The target was an HPF/RaiA family ribosome-associated protein from Polaromonas sp.

Target sequence: MQVIFESRQPWLEELREFALRRVRQTTRPLGWLAPRARVRLSHVQGAHNGIDKRCEVELTAEGAGTVVITSIARDWGSALQSALARAVRALLLKLQPPHPPRRTIACQR

Starting minibinder sequence: GPPSFEARLERLSPRRARLRLRGPREDGRAIFLYAALKWVEIPPFASTLEYRARPYRRDGRDEVLVELTYELKPQ

All structures and binding changes here came from a computer model's assessment of predicted interfaces, not from measurement.

## Trial 1: E10Q

E10, on the binder's first strand, rested against the target's C107. Replacing it with glutamine left predicted binding essentially unchanged, and the starting design was kept. Q10 only grazed C107, which suggests that neither this contact nor the negative charge mattered much.

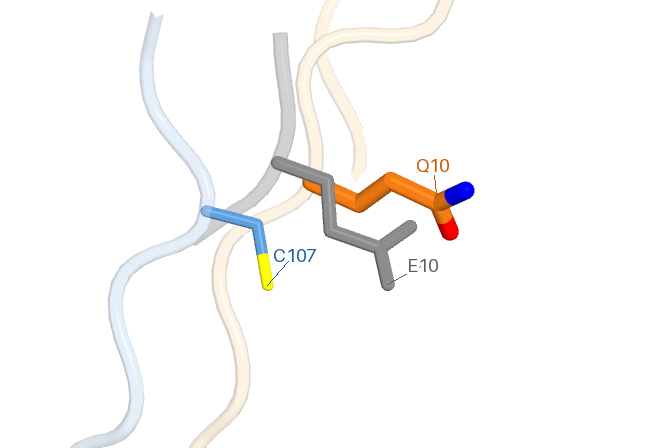
E10Q beside target C107, with the old side chain in gray, the new one in orange and target residues in blue. The close-ups each come from a single predicted structure, whose polar contacts are dashed; a bond that most other predictions lack is treated as absent in the text.

## Trial 2: F5Y

The binder's loop residue F5 lay against target H99, P100 and P101 and made a backbone hydrogen bond with R102. With tyrosine, predicted binding was about the same, so F5 stayed. Y5 kept these contacts and added a hydrogen bond to the H99 backbone, to no evident benefit. The shared aromatic ring probably did the work.

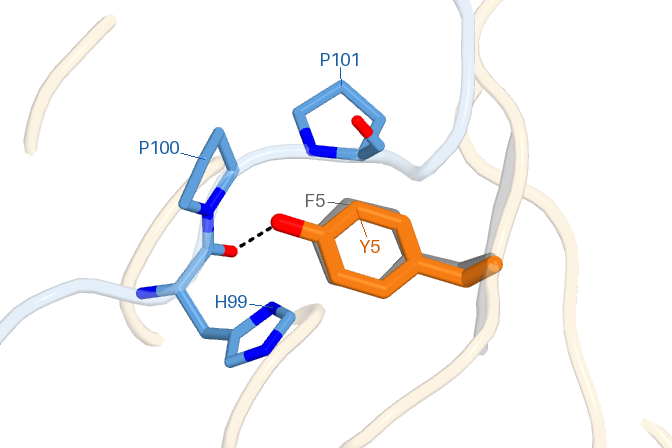
F5Y with target H99, P100 and P101.

## Trial 3: F5V

Valine, a small branched residue, replaced the same binder ring along target H99 to P101. Predicted binding was greatly reduced, and the mutation was dropped. No reliable bound arrangement emerged. Aromatic rings stack well on prolines, and valine probably could not cover that surface.

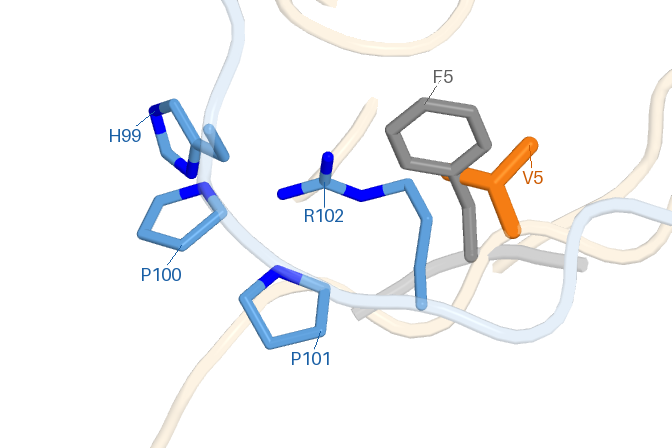
F5V and the target stretch from H99 to R102.

## Trial 4: E41I

E41, on the binder's first helix, formed a salt bridge with target R89. Isoleucine sharply reduced predicted binding and was rejected. The complex could not be modelled with confidence, plausibly because R89 had lost its charge partner.

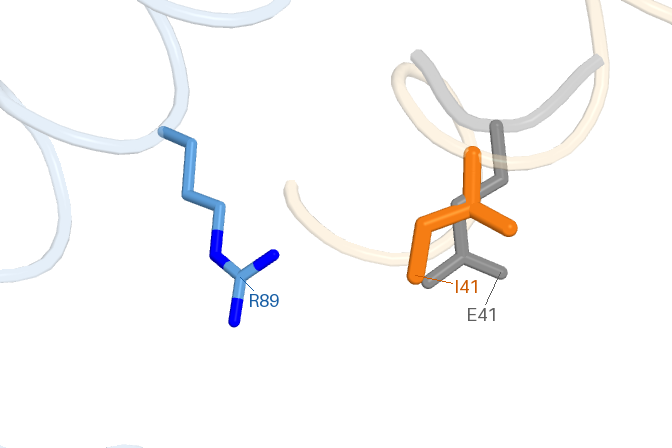
E41I near target R89.

## Trial 5: W39R

On the same helix, W39 hydrogen-bonded to the backbone of target Q25 and leaned on T26 and P29. A large reduction in predicted binding followed the change to arginine, so W39 was retained. The binder's placement became uncertain. Arginine can donate hydrogen bonds, but a flexible, charged chain was probably a poor substitute for the broad indole ring.

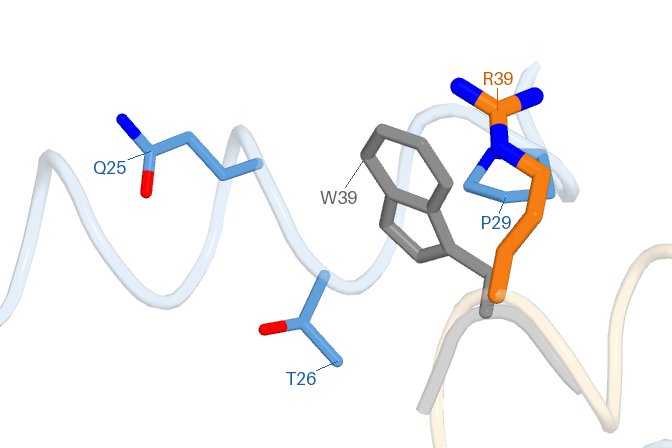
W39R with target Q25, T26 and P29.

## Trial 6: L37F

The binder's helix residue L37 sat against target R89, L92 and P98. Phenylalanine improved predicted binding, making this the best design so far. F37 kept all three neighbours and also reached L93, so the larger ring likely filled this mostly hydrophobic patch more completely. Binder A36 gained contact with L92, while binder R29, F32 and L33 each lost a contact.

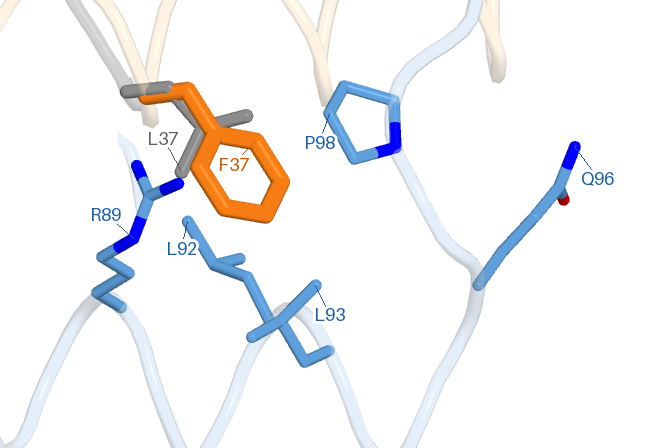
L37F among target R89, L92, L93, Q96 and P98.

## Trial 7: F5Q

In the L37F design, glutamine replaced binder F5, which still lined target H99 to P101. Predicted binding was much reduced, and the best design so far stood. The model found no dependable placement, consistent with a polar, flexible side chain being unable to stand in for a ring against the prolines.

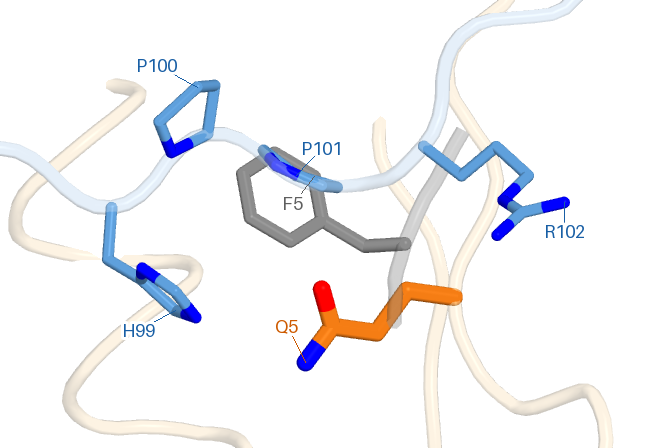
F5Q alongside target H99 to R102.

## Trial 8: F5L

Leucine, bulky and hydrophobic, was next to replace binder F5 against target H99, P100 and P101. It greatly reduced predicted binding and was discarded. L5 kept P101 and the backbone bond to R102 but lost H99 and P100. Hydrophobicity alone seemed insufficient, since only the two aromatic residues had served here.

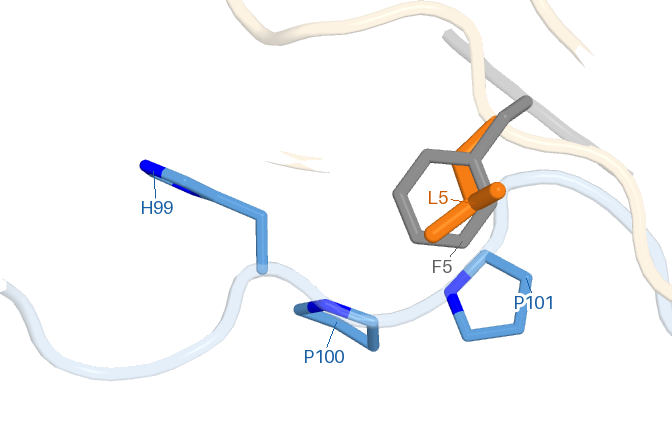
F5L with target H99, P100 and P101.

## Trial 9: P3L

P3, in the binder's N-terminal loop, touched target H99. With leucine there, predicted binding was heavily reduced, so proline stayed. L3 still touched H99, and the contacts did not explain the loss. Proline's rigidity may have helped hold the loop around F5 in shape.

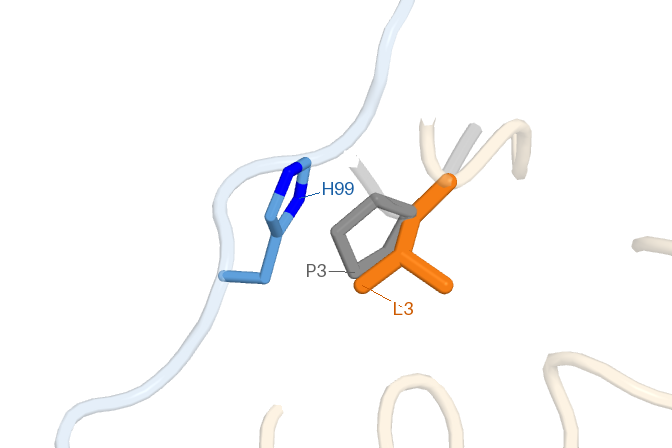
P3L next to target H99.

## Trial 10: R8A

R8, on the binder's first strand, lay against target I105. Trimming it to alanine left predicted binding virtually unchanged, and the mutation was not adopted. A8 hardly reached I105, while binder F32, L33 and P44 gained contacts elsewhere. The long side chain appeared dispensable.

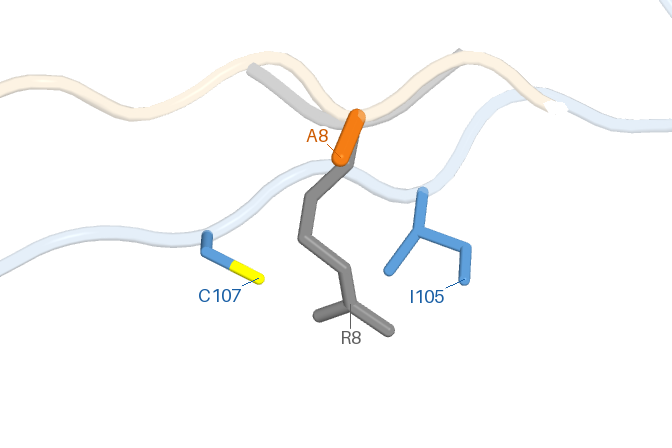
R8A with target I105 and C107.

## Trial 11: Y51K

Y51, on the binder's third strand, rested on target R28 and P29 and had a backbone-mediated hydrogen bond with R28. Predicted binding was far lower with lysine, and Y51 remained. K51 made no stable contact with the target. Losing the ring's packing was a likely cause, perhaps worsened by placing a positive charge near R28.

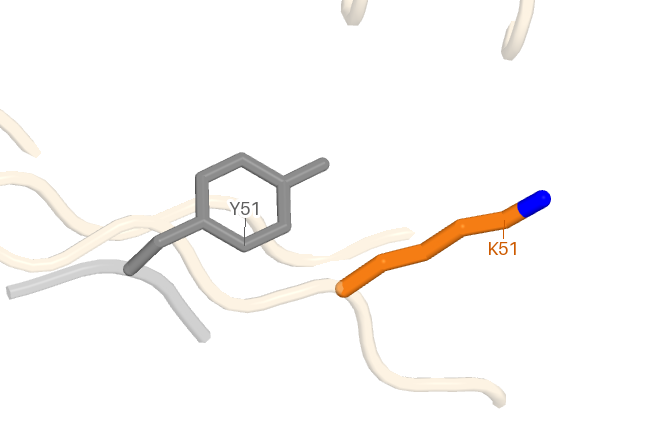
Y51K, with the old binder overlaid on the new pose and no target residue near enough to draw.

## Trial 12: P43L

P43, in the binder's first helix, only brushed target Q81. Predicted binding improved with leucine, and L37F/P43L became the best design so far. L43 settled against target Q25 and T26, and binder R8, R11 and L12 gained contacts at the target's C-terminal end, although W39 and V40 each lost one. Leucine's longer reach probably helped, and removing a proline may also have steadied the helix.

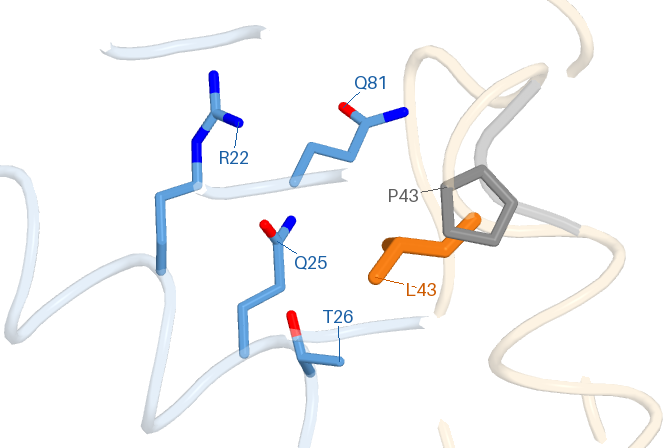
P43L with target R22, Q25, T26 and Q81.

## Trial 13: R29Y

The binder's helix residue R29 made only glancing contact with target W32, L95 and Q96. Tyrosine produced no clear change in predicted binding and was not carried forward. Y29 did pack against W32 and Q96, but closer contact at this end of the helix apparently added little.

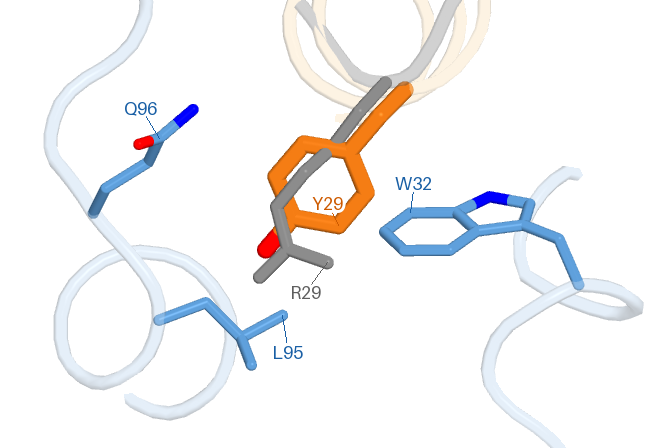
R29Y near target W32, L95 and Q96.

## Trial 14: Y34D

Y34, further along the binder's helix, lay on target P100 and P101. Predicted binding held roughly level with aspartate, so Y34 was kept. D34 formed a salt bridge with target R103, and contacts along the binder's N-terminal segment shifted. The new charge pair may have offset the lost ring packing.

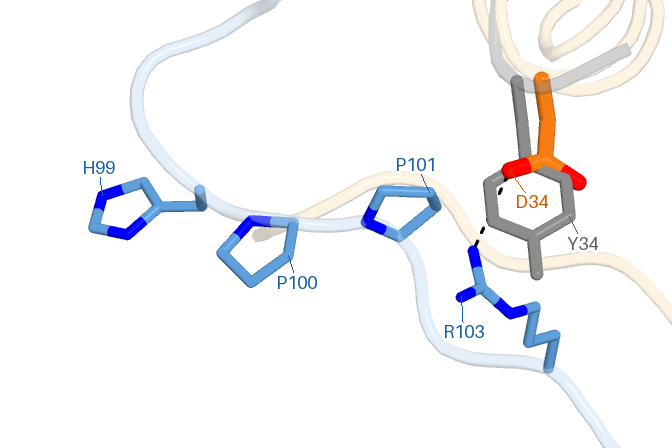
Y34D with target H99, P100, P101 and R103.

## Trial 15: E6D

E6, on the binder's first strand, formed salt bridges with target R102 and R103. Shortening it to aspartate left predicted binding effectively unchanged, and E6 stayed. D6 kept both bridges, suggesting that the flexible arginines could accommodate either length.

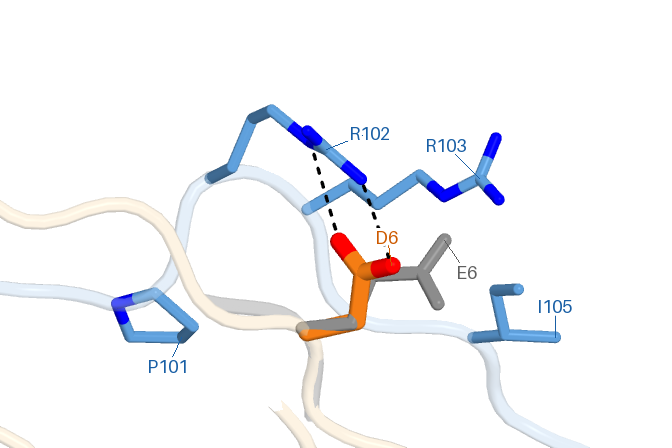
E6D with target P101, R102, R103 and I105.

## Trial 16: Y51E

Glutamate replaced binder Y51, which still sat on target R28 and P29. This reduced predicted binding and was set aside. E51 formed no salt bridge with R28 and scarcely touched P29. The loss was smaller than with lysine, though in a different background. With both charges disfavored, the ring's packing was probably what mattered.

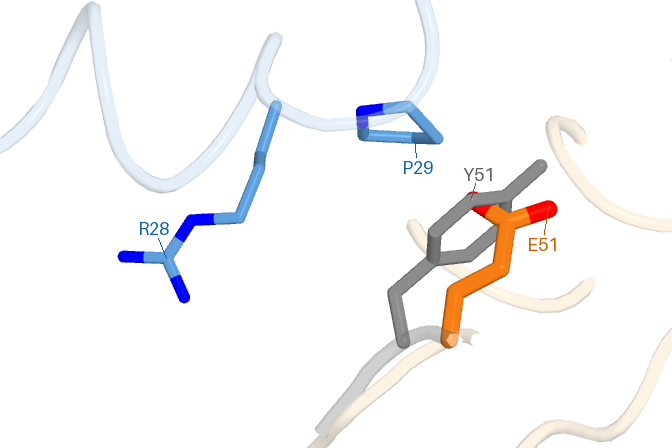
Y51E beside target R28 and P29.

## Trial 17: L33V

The binder's helix residue L33 contacted target W32, L92 and Q96. Valine improved predicted binding and was carried into the best design so far. V33 kept W32 and Q96 but gave up L92. Binder R29 gained packing on Q96 and V40 on R89, while binder R11 and L12 lost their contacts with the target's C-terminal end. The smaller side chain may have let the helix seat better, though the contacts gave no clear explanation.

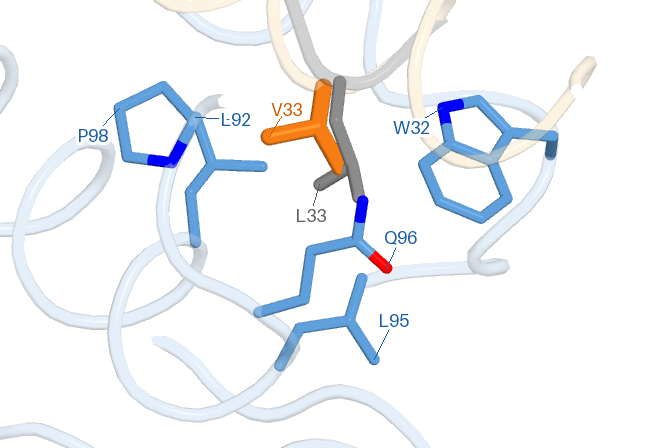
L33V among target W32, L92, L95, Q96 and P98.

## Trial 18: A7I

A7, on the binder's first strand, touched target P101 and made backbone hydrogen bonds with R103 and I105. Predicted binding was about the same with isoleucine, so alanine was retained. I7 still touched P101, but both hydrogen bonds were gone. The contacts did not show why this cost so little.

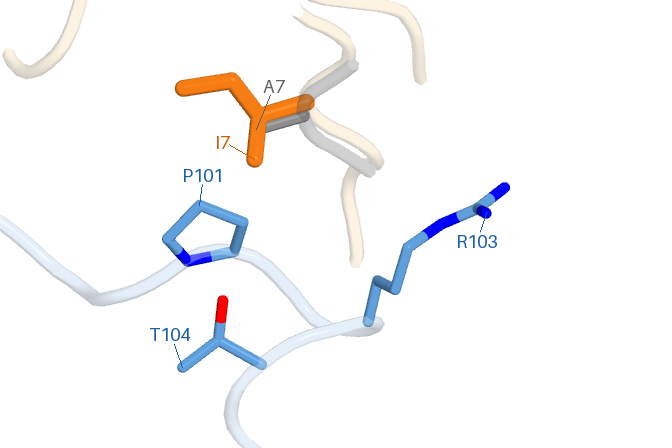
A7I with target P101, R103 and T104.

## Trial 19: W39I

By now, binder W39 hydrogen-bonded to the backbone of target Q25 and T26 and lay against R28 and P29. Isoleucine reduced predicted binding and was not kept. I39 touched only P29 and could offer no side-chain hydrogen bond. Together with the arginine result, this suggested that the site needed both a broad ring and a hydrogen-bond donor.

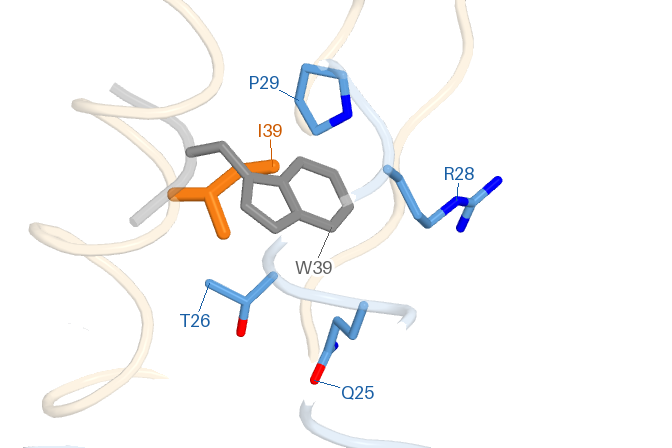
W39I with target Q25, T26, R28 and P29.

## The resulting design

The best design overall carried L33V/L37F/P43L. Its predicted binding was greatly improved over the start, and its interface was modelled with confidence.

Final sequence: GPPSFEARLERLSPRRARLRLRGPREDGRAIFVYAAFKWVEILPFASTLEYRARPYRRDGRDEVLVELTYELKPQ

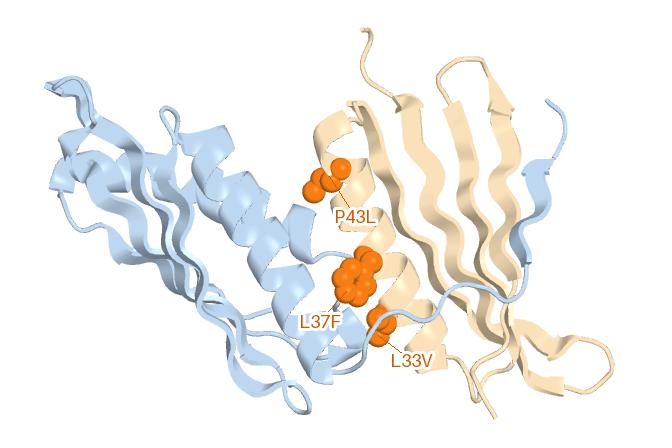
The final complex, with the target in pale blue, the binder in pale orange and side chains that differ from the start as orange spheres.

## What the predictions favored

The modelled binder paired its N-terminal loop and first strand, backbone to backbone, with target R102 to C107, and laid its first helix against two target helices.

The predictions favored rings at four binder positions: phenylalanine or tyrosine at 5, against target H99 to P101; phenylalanine at 37, against R89, L92, L93 and P98; tryptophan at 39, hydrogen-bonded to the Q25 and T26 backbone; and tyrosine at 51, on R28 and P29. They also favored proline at binder position 3, valine at 33, leucine at 43 against target Q25 and T26, and glutamate at 41, which paired with target R89 in the starting design.

Binder positions 6, 7, 8, 10, 29 and 34 each tolerated the one substitution tried, although position 6 was tested only with another acid. The changes predicted to be worth avoiding were non-aromatic residues at 5, 39 or 51, leucine at 3 and isoleucine at 41.